# Tuning a minibinder against a Methanomicrobiales plasmid stabilization protein

A tryptophan in a loop, just after a tyrosine and a proline, is the landmark of this site on a plasmid stabilization protein from Methanomicrobiales. The site also includes strands bearing a second tryptophan, and a helix with two arginines.

Target sequence: MTYTLFWTRRSEKDLAKLSADQADRIVTKIESIADDPHRTAEPCEGYPWYHQRVGKYRAVLTIDDTDLKIWVLKVGLRKNVYDR

Starting 73-residue minibinder: QYFYFEEFQNSPSITIKFLEFMAKNAKAVGVDKKLVKKLLKIAKEKDDYTEKEEKDLGKVFSRLFKFIDKENQ

Co-folded model of the target and the binder:
């Protein structure tokens, strides 16, 4: 079953700062994982959220497996060296 | 701010998940552990909150979103 995708006000503001092309790539990638978000989203140990990489960007997600919902909490550049 | 009710008001499992996290990490998040535990008990019982409960939920979730932003810089 496909998860329903929601964008918080913060994540919408984050996307609005990007070029249309970059924002479209991020949205398309997040939509593409909605069938099985646990396959590619990396759980952040000790935290109730996940990271999903999209090129040089990172989406912070929370995932509700009970109601099959994903919230994109934030979108930002990945740190230059590595994710922690 | 009242970001909680626009974003999560119809998602009790997410509300409970984040309240549980805040209860375990109250100091790091900057929230009152007793208040969070009270809200957690309430959230497990109902999803129709009083005005005071809504205000308290908004307060702790506002701190939580600041913490999320800081931790994902």
């Amino acid at each position: 079953m496909t998860y329903t995708l929601f964008w918080t006000r913060r994540s919408e503001k984050d996307l609005a700062k990007l070029s249309a092309d970059q924002a479209d790539r991020i949205v398309t990638k997040i939509e593409s994982i909605a069938d099985d978000p646990h396959r590619t989203a990396e759980p952040c140990e000790g935290y109730p959220w996940y990271h999903q990489r999209v090129g040089k960007y990172r989406a912070v997600l929370t995932i509700d497996d009970t109601d099959l919902k994903i919230w994109v909490l934030k979108v930002g550049l990945r740190k230059n060296v590595y994710d922690r | 701010q009242y970001f909680y009710f626009e974003e999560f008001q119809n998602s009790p499992s997410i509300t409970i998940k984040f309240l549980e996290f805040m209860a375990k990490n109250a100091k790091a998040v900057g929230v009152d552990k007793k208040l969070v535990k009270k809200l957690l008990k309430i959230a497990k019982e109902k999803d129709d909150y009083t005005e005071k409960e809504e205000k308290d939920l908004g307060k702790v979730f506002s701190r939580l979103f600041k913490f999320i932003d800081k931790e994902n810089q």

All structures and binding outcomes here are computed, and none is measured. Each step mutates the parent, meaning the best binder so far.

## Step 1: F21E, E71Q and N72W

Binder Phe21, in helix 1, rests on target Tyr47 and Pro48. In helix 3, binder Glu71 hydrogen-bonds to target Tyr47, while Asn72 touches target Val60 and bonds to His51, Arg58 and Lys74.

The triple mutant is predicted to bind far more loosely than the parent, and no reliable pose emerges. Charge on a nonpolar patch or crowding by tryptophan could be responsible, but this step cannot separate them.

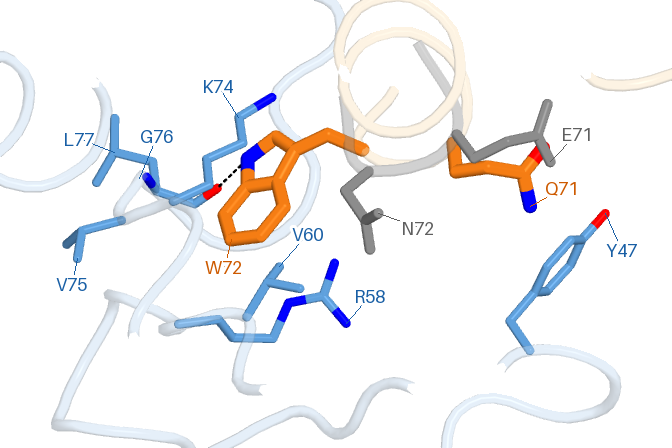
N72W and E71Q near target Tyr47, Arg58, Val60 and Lys74, with old side chains gray, new ones orange and target residues blue. These views use one predicted model apiece and draw its polar contacts as dashes; some don't hold up in repeat predictions, and the text doesn't count them.

## Step 2: F8Y

Binder Phe8, a loop residue lying against target Trp71, receives a hydroxyl. In the model, this leaves the binder holding less tightly.

Tyrosine touches target Trp71 and Leu73, but backbone hydrogen bonds from binder Glu7 and Gln73 disappear. Accommodating the hydroxyl may shift the binder.

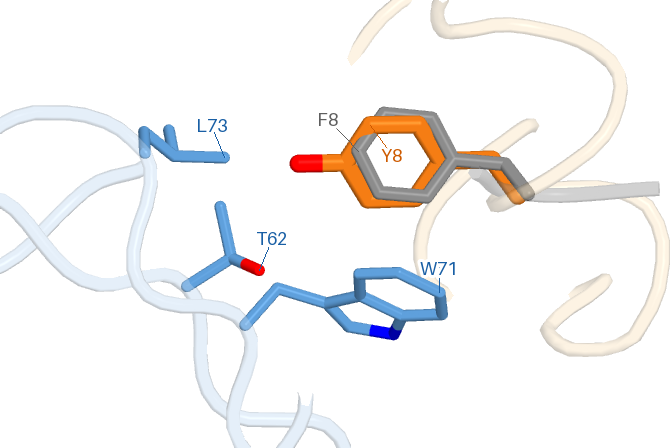
F8Y beside target Thr62, Trp71 and Leu73.

## Step 3: N72T

Binder Asn72, the hydrogen-bond partner of target His51, now changes alone. The variant roughly keeps its predicted affinity, and the parent stays.

Threonine gives up target His51 but touches Trp49 and Val60 and bonds to Arg58 and Lys74. One compact polar residue apparently stands in for another.

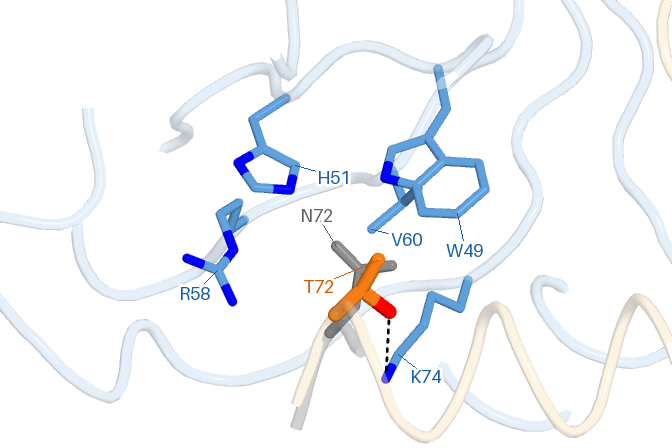
N72T among target Trp49, His51, Arg58, Val60 and Lys74.

## Step 4: I14L

Binder Ile14, in helix 1, sits against target Asp64 and Trp71. With leucine there, computed binding is diminished.

Leucine keeps both neighbors and adds target Thr62, yet binder Glu7 and Ser11 lose contacts with target Trp71. Moving the side chain's branch point may disturb the adjoining loop.

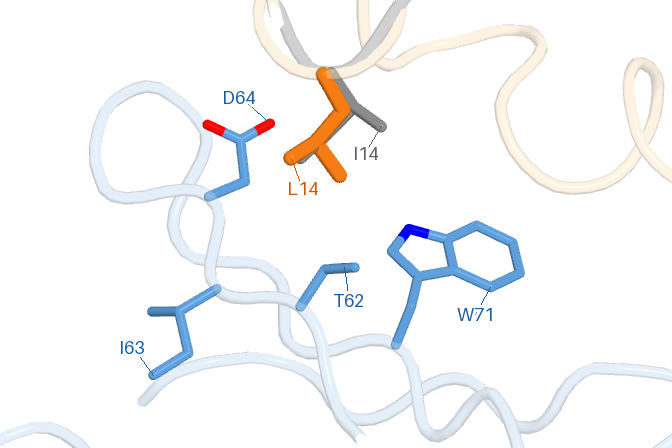
I14L near target Thr62, Asp64 and Trp71.

## Step 5: F8M, F67D and E71D

Binder Phe8 meets target Trp71. In helix 3, binder Phe67 covers target Tyr47 and Trp49, and Glu71 bonds to that tyrosine. Once all three mutations are in, affinity is expected to be lower.

Methionine still reaches target Trp71, but binder Asp67 only grazes the rings and Asp71 has no stable partner. The short, charged aspartates are plausible culprits, though neither is tested alone.

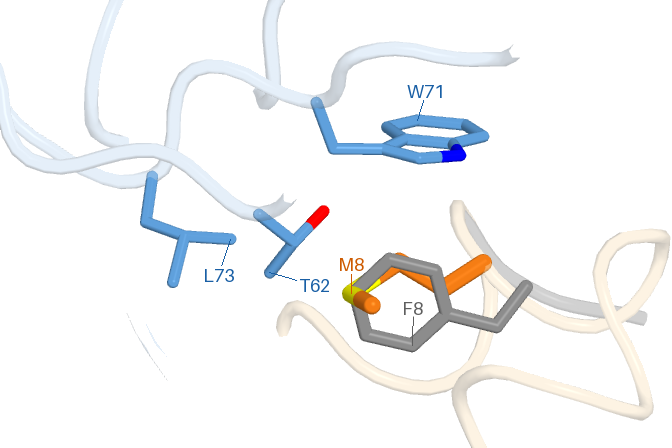
F8M beside target Thr62, Trp71 and Leu73.

## Step 6: S11H

Binder Ser11 is a loop residue whose only target contact is Trp71. With histidine, predicted binding improves over the parent, so S11H is carried forward.

The ring lies against target Phe6, Lys69 and Trp71 and hydrogen-bonds to Lys69. It probably helps by covering surface that serine cannot reach while remaining polar.

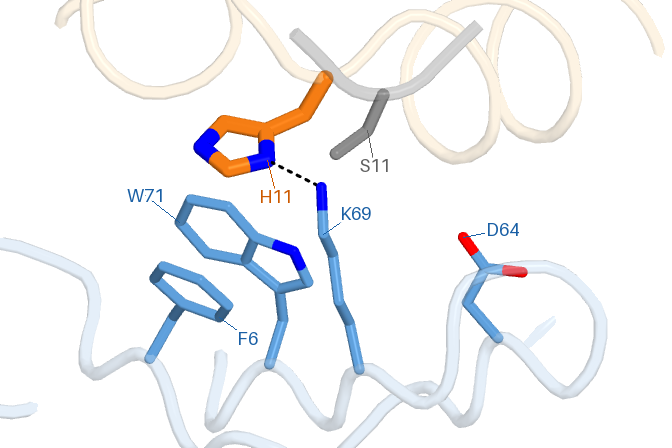
S11H among target Phe6, Asp64, Lys69 and Trp71.

## Step 7: N72L

In this parent, binder Asn72 touches target Trp49 and Val60 and bonds to His51 and Arg58. The leucine version is modelled as a much looser binder.

Leucine contacts target Val60 and Lys74 but makes neither hydrogen bond. Since threonine is tolerated, the position seems to need a compact polar residue, not necessarily asparagine.

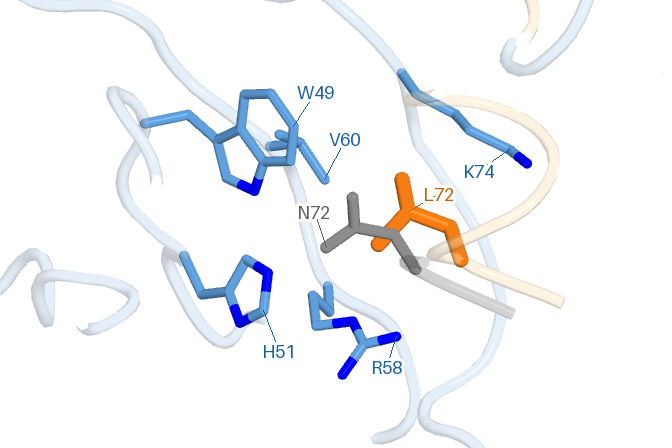
N72L near target His51, Arg58, Val60 and Lys74.

## Step 8: F18V

From helix 1, binder Phe18 spans target Pro48, Thr62 and Leu73. Valine is predicted to leave the binder gripping far less tightly.

The complex no longer has a trustworthy arrangement. Valine is probably too short to bridge the target's loop and strands, and it is also less suited to a helix.

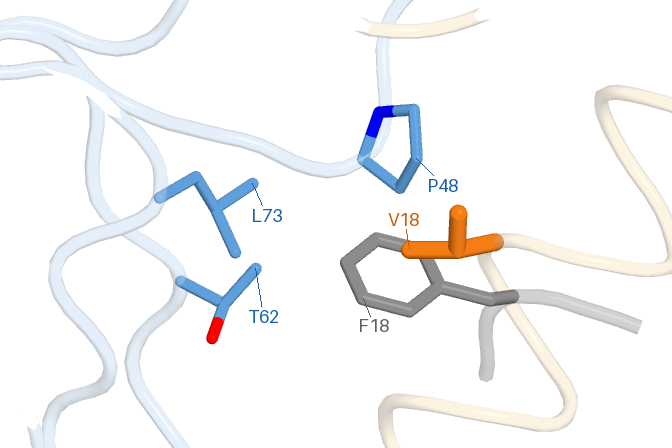
F18V facing target Pro48, Thr62 and Leu73.

## Step 9: F67L

Binder Phe67 leans on the rings of target Tyr47 and Trp49. The F67L variant suffers a large loss of computed affinity.

Leucine still touches both, but hydrogen bonds from binder Glu71 to target Tyr47 and binder Asn72 to target His51 vanish. The flat phenyl ring may help seat this end of helix 3.

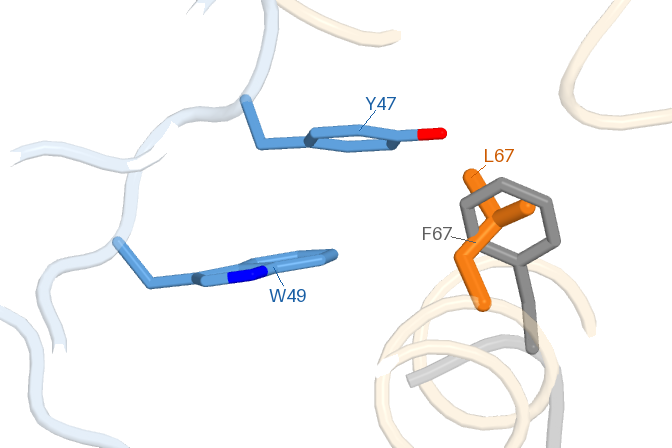
F67L against target Tyr47 and Trp49.

## Step 10: F21L

Binder Phe21, which covers target Tyr47 and Pro48, also tries leucine. Predicted binding is sharply diminished.

Leucine retains target Pro48 but loses Tyr47. Being hydrophobic seems insufficient here, and the ring's reach toward the tyrosine probably matters.

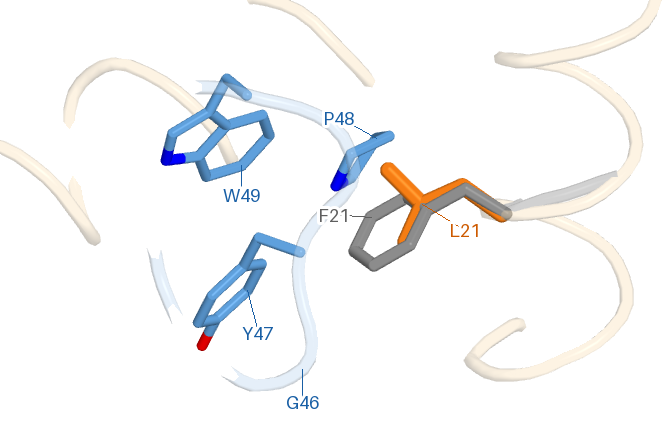
F21L beside target Gly46, Tyr47, Pro48 and Trp49.

## Step 11: E7Y

Binder Glu7, in a loop, touches target Thr8 and Arg9 and hydrogen-bonds to the Arg9 backbone. Once tyrosine is in place, expected affinity is much lower.

Only the packing against target Arg9 survives. The bulky ring probably cannot place an acceptor where the target backbone needs one.

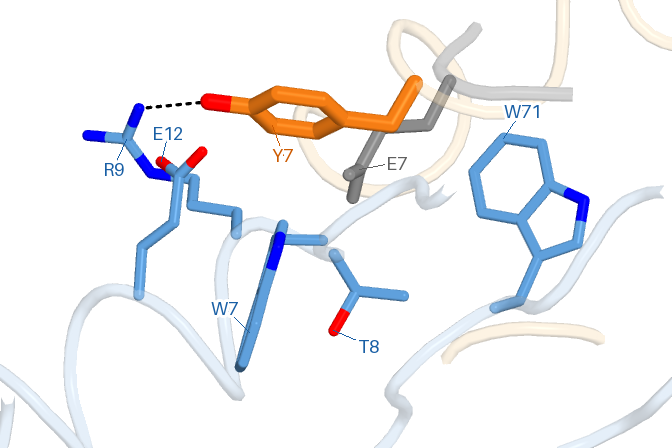
E7Y near target Thr8, Arg9 and Trp71.

## Step 12: E7Q, E71V and N72T

Binder Glu7 bonds to the backbone of target Arg9, binder Glu71 to target Tyr47, and binder Asn72 to target His51 and Arg58. With all three replaced, modelled binding improves, and this becomes the parent.

Glutamine preserves the bond to target Arg9, valine lies against target Tyr47 and Trp49, and threonine repeats its contacts from step 3. Valine's nonpolar fit is an appealing explanation, as N72T alone is neutral in the starting design, but the gain belongs to the combination.

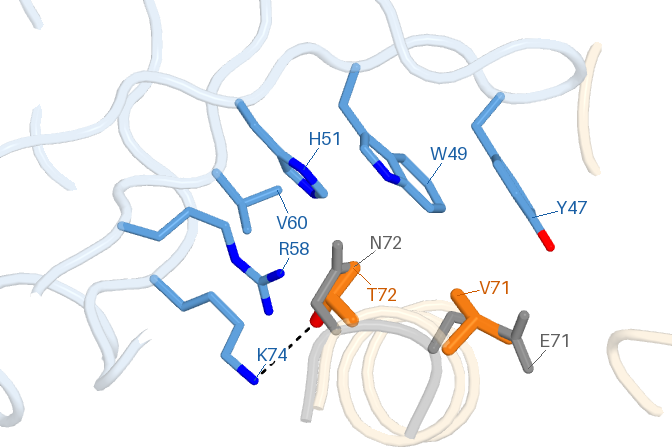
N72T and E71V among target Tyr47, Trp49, Arg58, Val60 and Lys74.

## Step 13: F21K

Binder Phe21 still rests on target Tyr47 and Pro48. With lysine, the binder is predicted to be far looser than the parent.

No dependable pose remains. Together with the leucine result and the glutamate-containing mutant, this suggests that the patch prefers an uncharged aromatic ring.

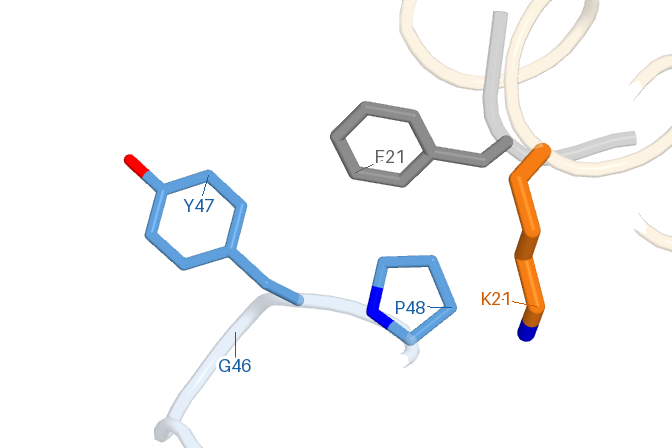
F21K beside target Gly46, Tyr47 and Pro48.

## Step 14: F3P, H11S and F67Y

Binder Phe3, in a loop, only brushes target Arg9. Binder His11 engages target Phe6, Lys69 and Trp71, and binder Phe67 meets target Tyr47 and Trp49. Together, the mutations are expected to leave the binder attached less tightly.

Proline stays peripheral. Serine bonds to target Lys69 and Trp71 but misses Phe6, while tyrosine keeps target Tyr47 and loses Trp49. Step 6 suggests that removing histidine contributes, though the shares are unknown.

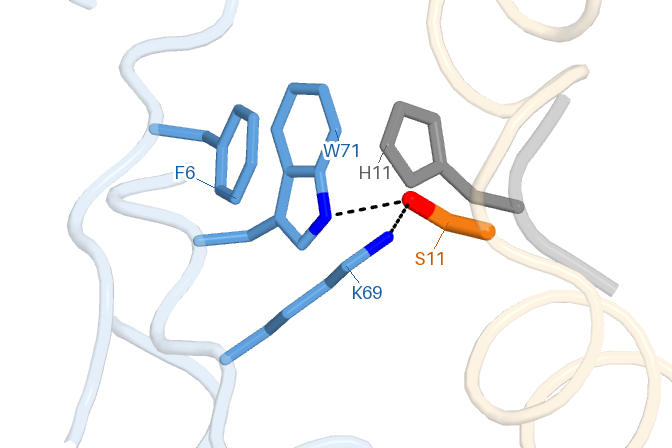
H11S near target Phe6, Lys69 and Trp71.

## Step 15: K17M

Binder Lys17, in helix 1, touches target Pro48 and bonds to the backbone of target Ile63. The K17M variant gains predicted affinity and becomes the parent.

Methionine forgoes that bond and nestles against target Pro48 and Thr62, while binder Phe18 and Phe21 both pick up target Trp49. A more continuous nonpolar surface probably outweighs the lost bond.

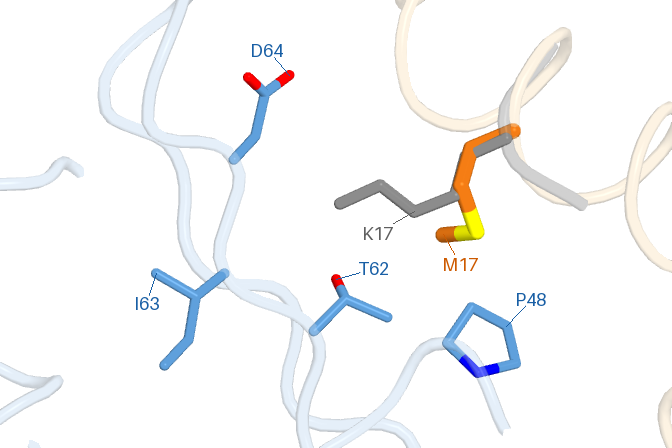
K17M beside target Pro48, Thr62, Ile63 and Asp64.

## Step 16: I68F

Binder Ile68, in helix 3, contacts target Trp49. With phenylalanine, computed binding is roughly preserved, and the parent stays.

The ring reaches target Trp49, Val60, Leu73 and Lys74. However, binder Phe21 and Phe67 lose target Trp49, and binder Asp69 loses its salt bridge to target Lys74. The gains and losses appear to cancel.

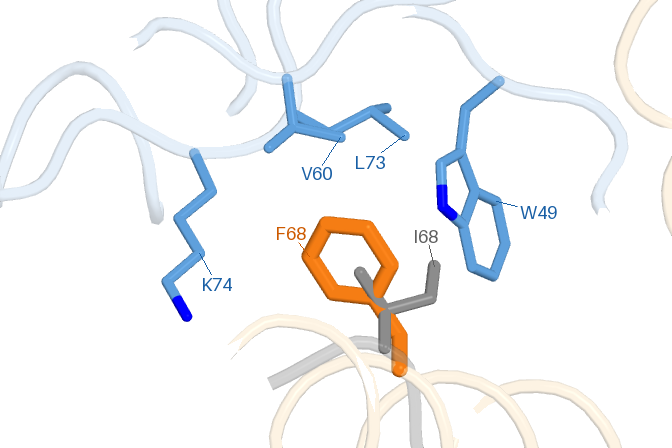
I68F among target Trp49, Val60, Leu73 and Lys74.

## The resulting design

The best design carries E7Q, S11H, K17M, E71V and N72T. It is predicted to bind far better than the start, with a confidently modelled interface.

Final sequence: QYFYFEQFQNHPSITIMFLEFMAKNAKAVGVDKKLVKKLLKIAKEKDDYTEKEEKDLGKVFSRLFKFIDKVTQ

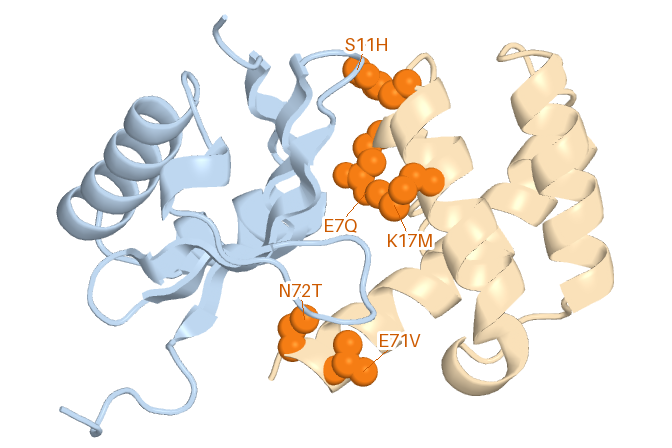
The whole final complex, with the target pale blue, the binder pale orange and side chains that differ from the start as orange spheres.

## What this target wants

The predictions favor an aromatic core around the target's Tyr47, Pro48 and Trp49 loop. Binder Phe18, Phe21 and Phe67 supply it, and the smaller aliphatic residue tried at each costs a great deal of modelled affinity. Beside that core, methionine is preferred to lysine at binder position 17. Valine fits at 71, though its support comes from a combined mutation, and 68 accepts isoleucine or phenylalanine.

Around target Trp71, the predictions favor binder His11 over serine, Phe8 over tyrosine and Ile14 over leucine. They also favor well-placed polar groups: glutamate or glutamine at binder position 7 to meet the target's Arg9 backbone, and asparagine or threonine at binder position 72. Binder Asp69 forms salt bridges with target Arg10 and Lys74, though no mutation tests it.

On this evidence, avoid charge in the aromatic core and bulky or greasy replacements at binder positions 7 and 72. Check the neighbors too, because a side chain that touches more of the target can cost contacts elsewhere.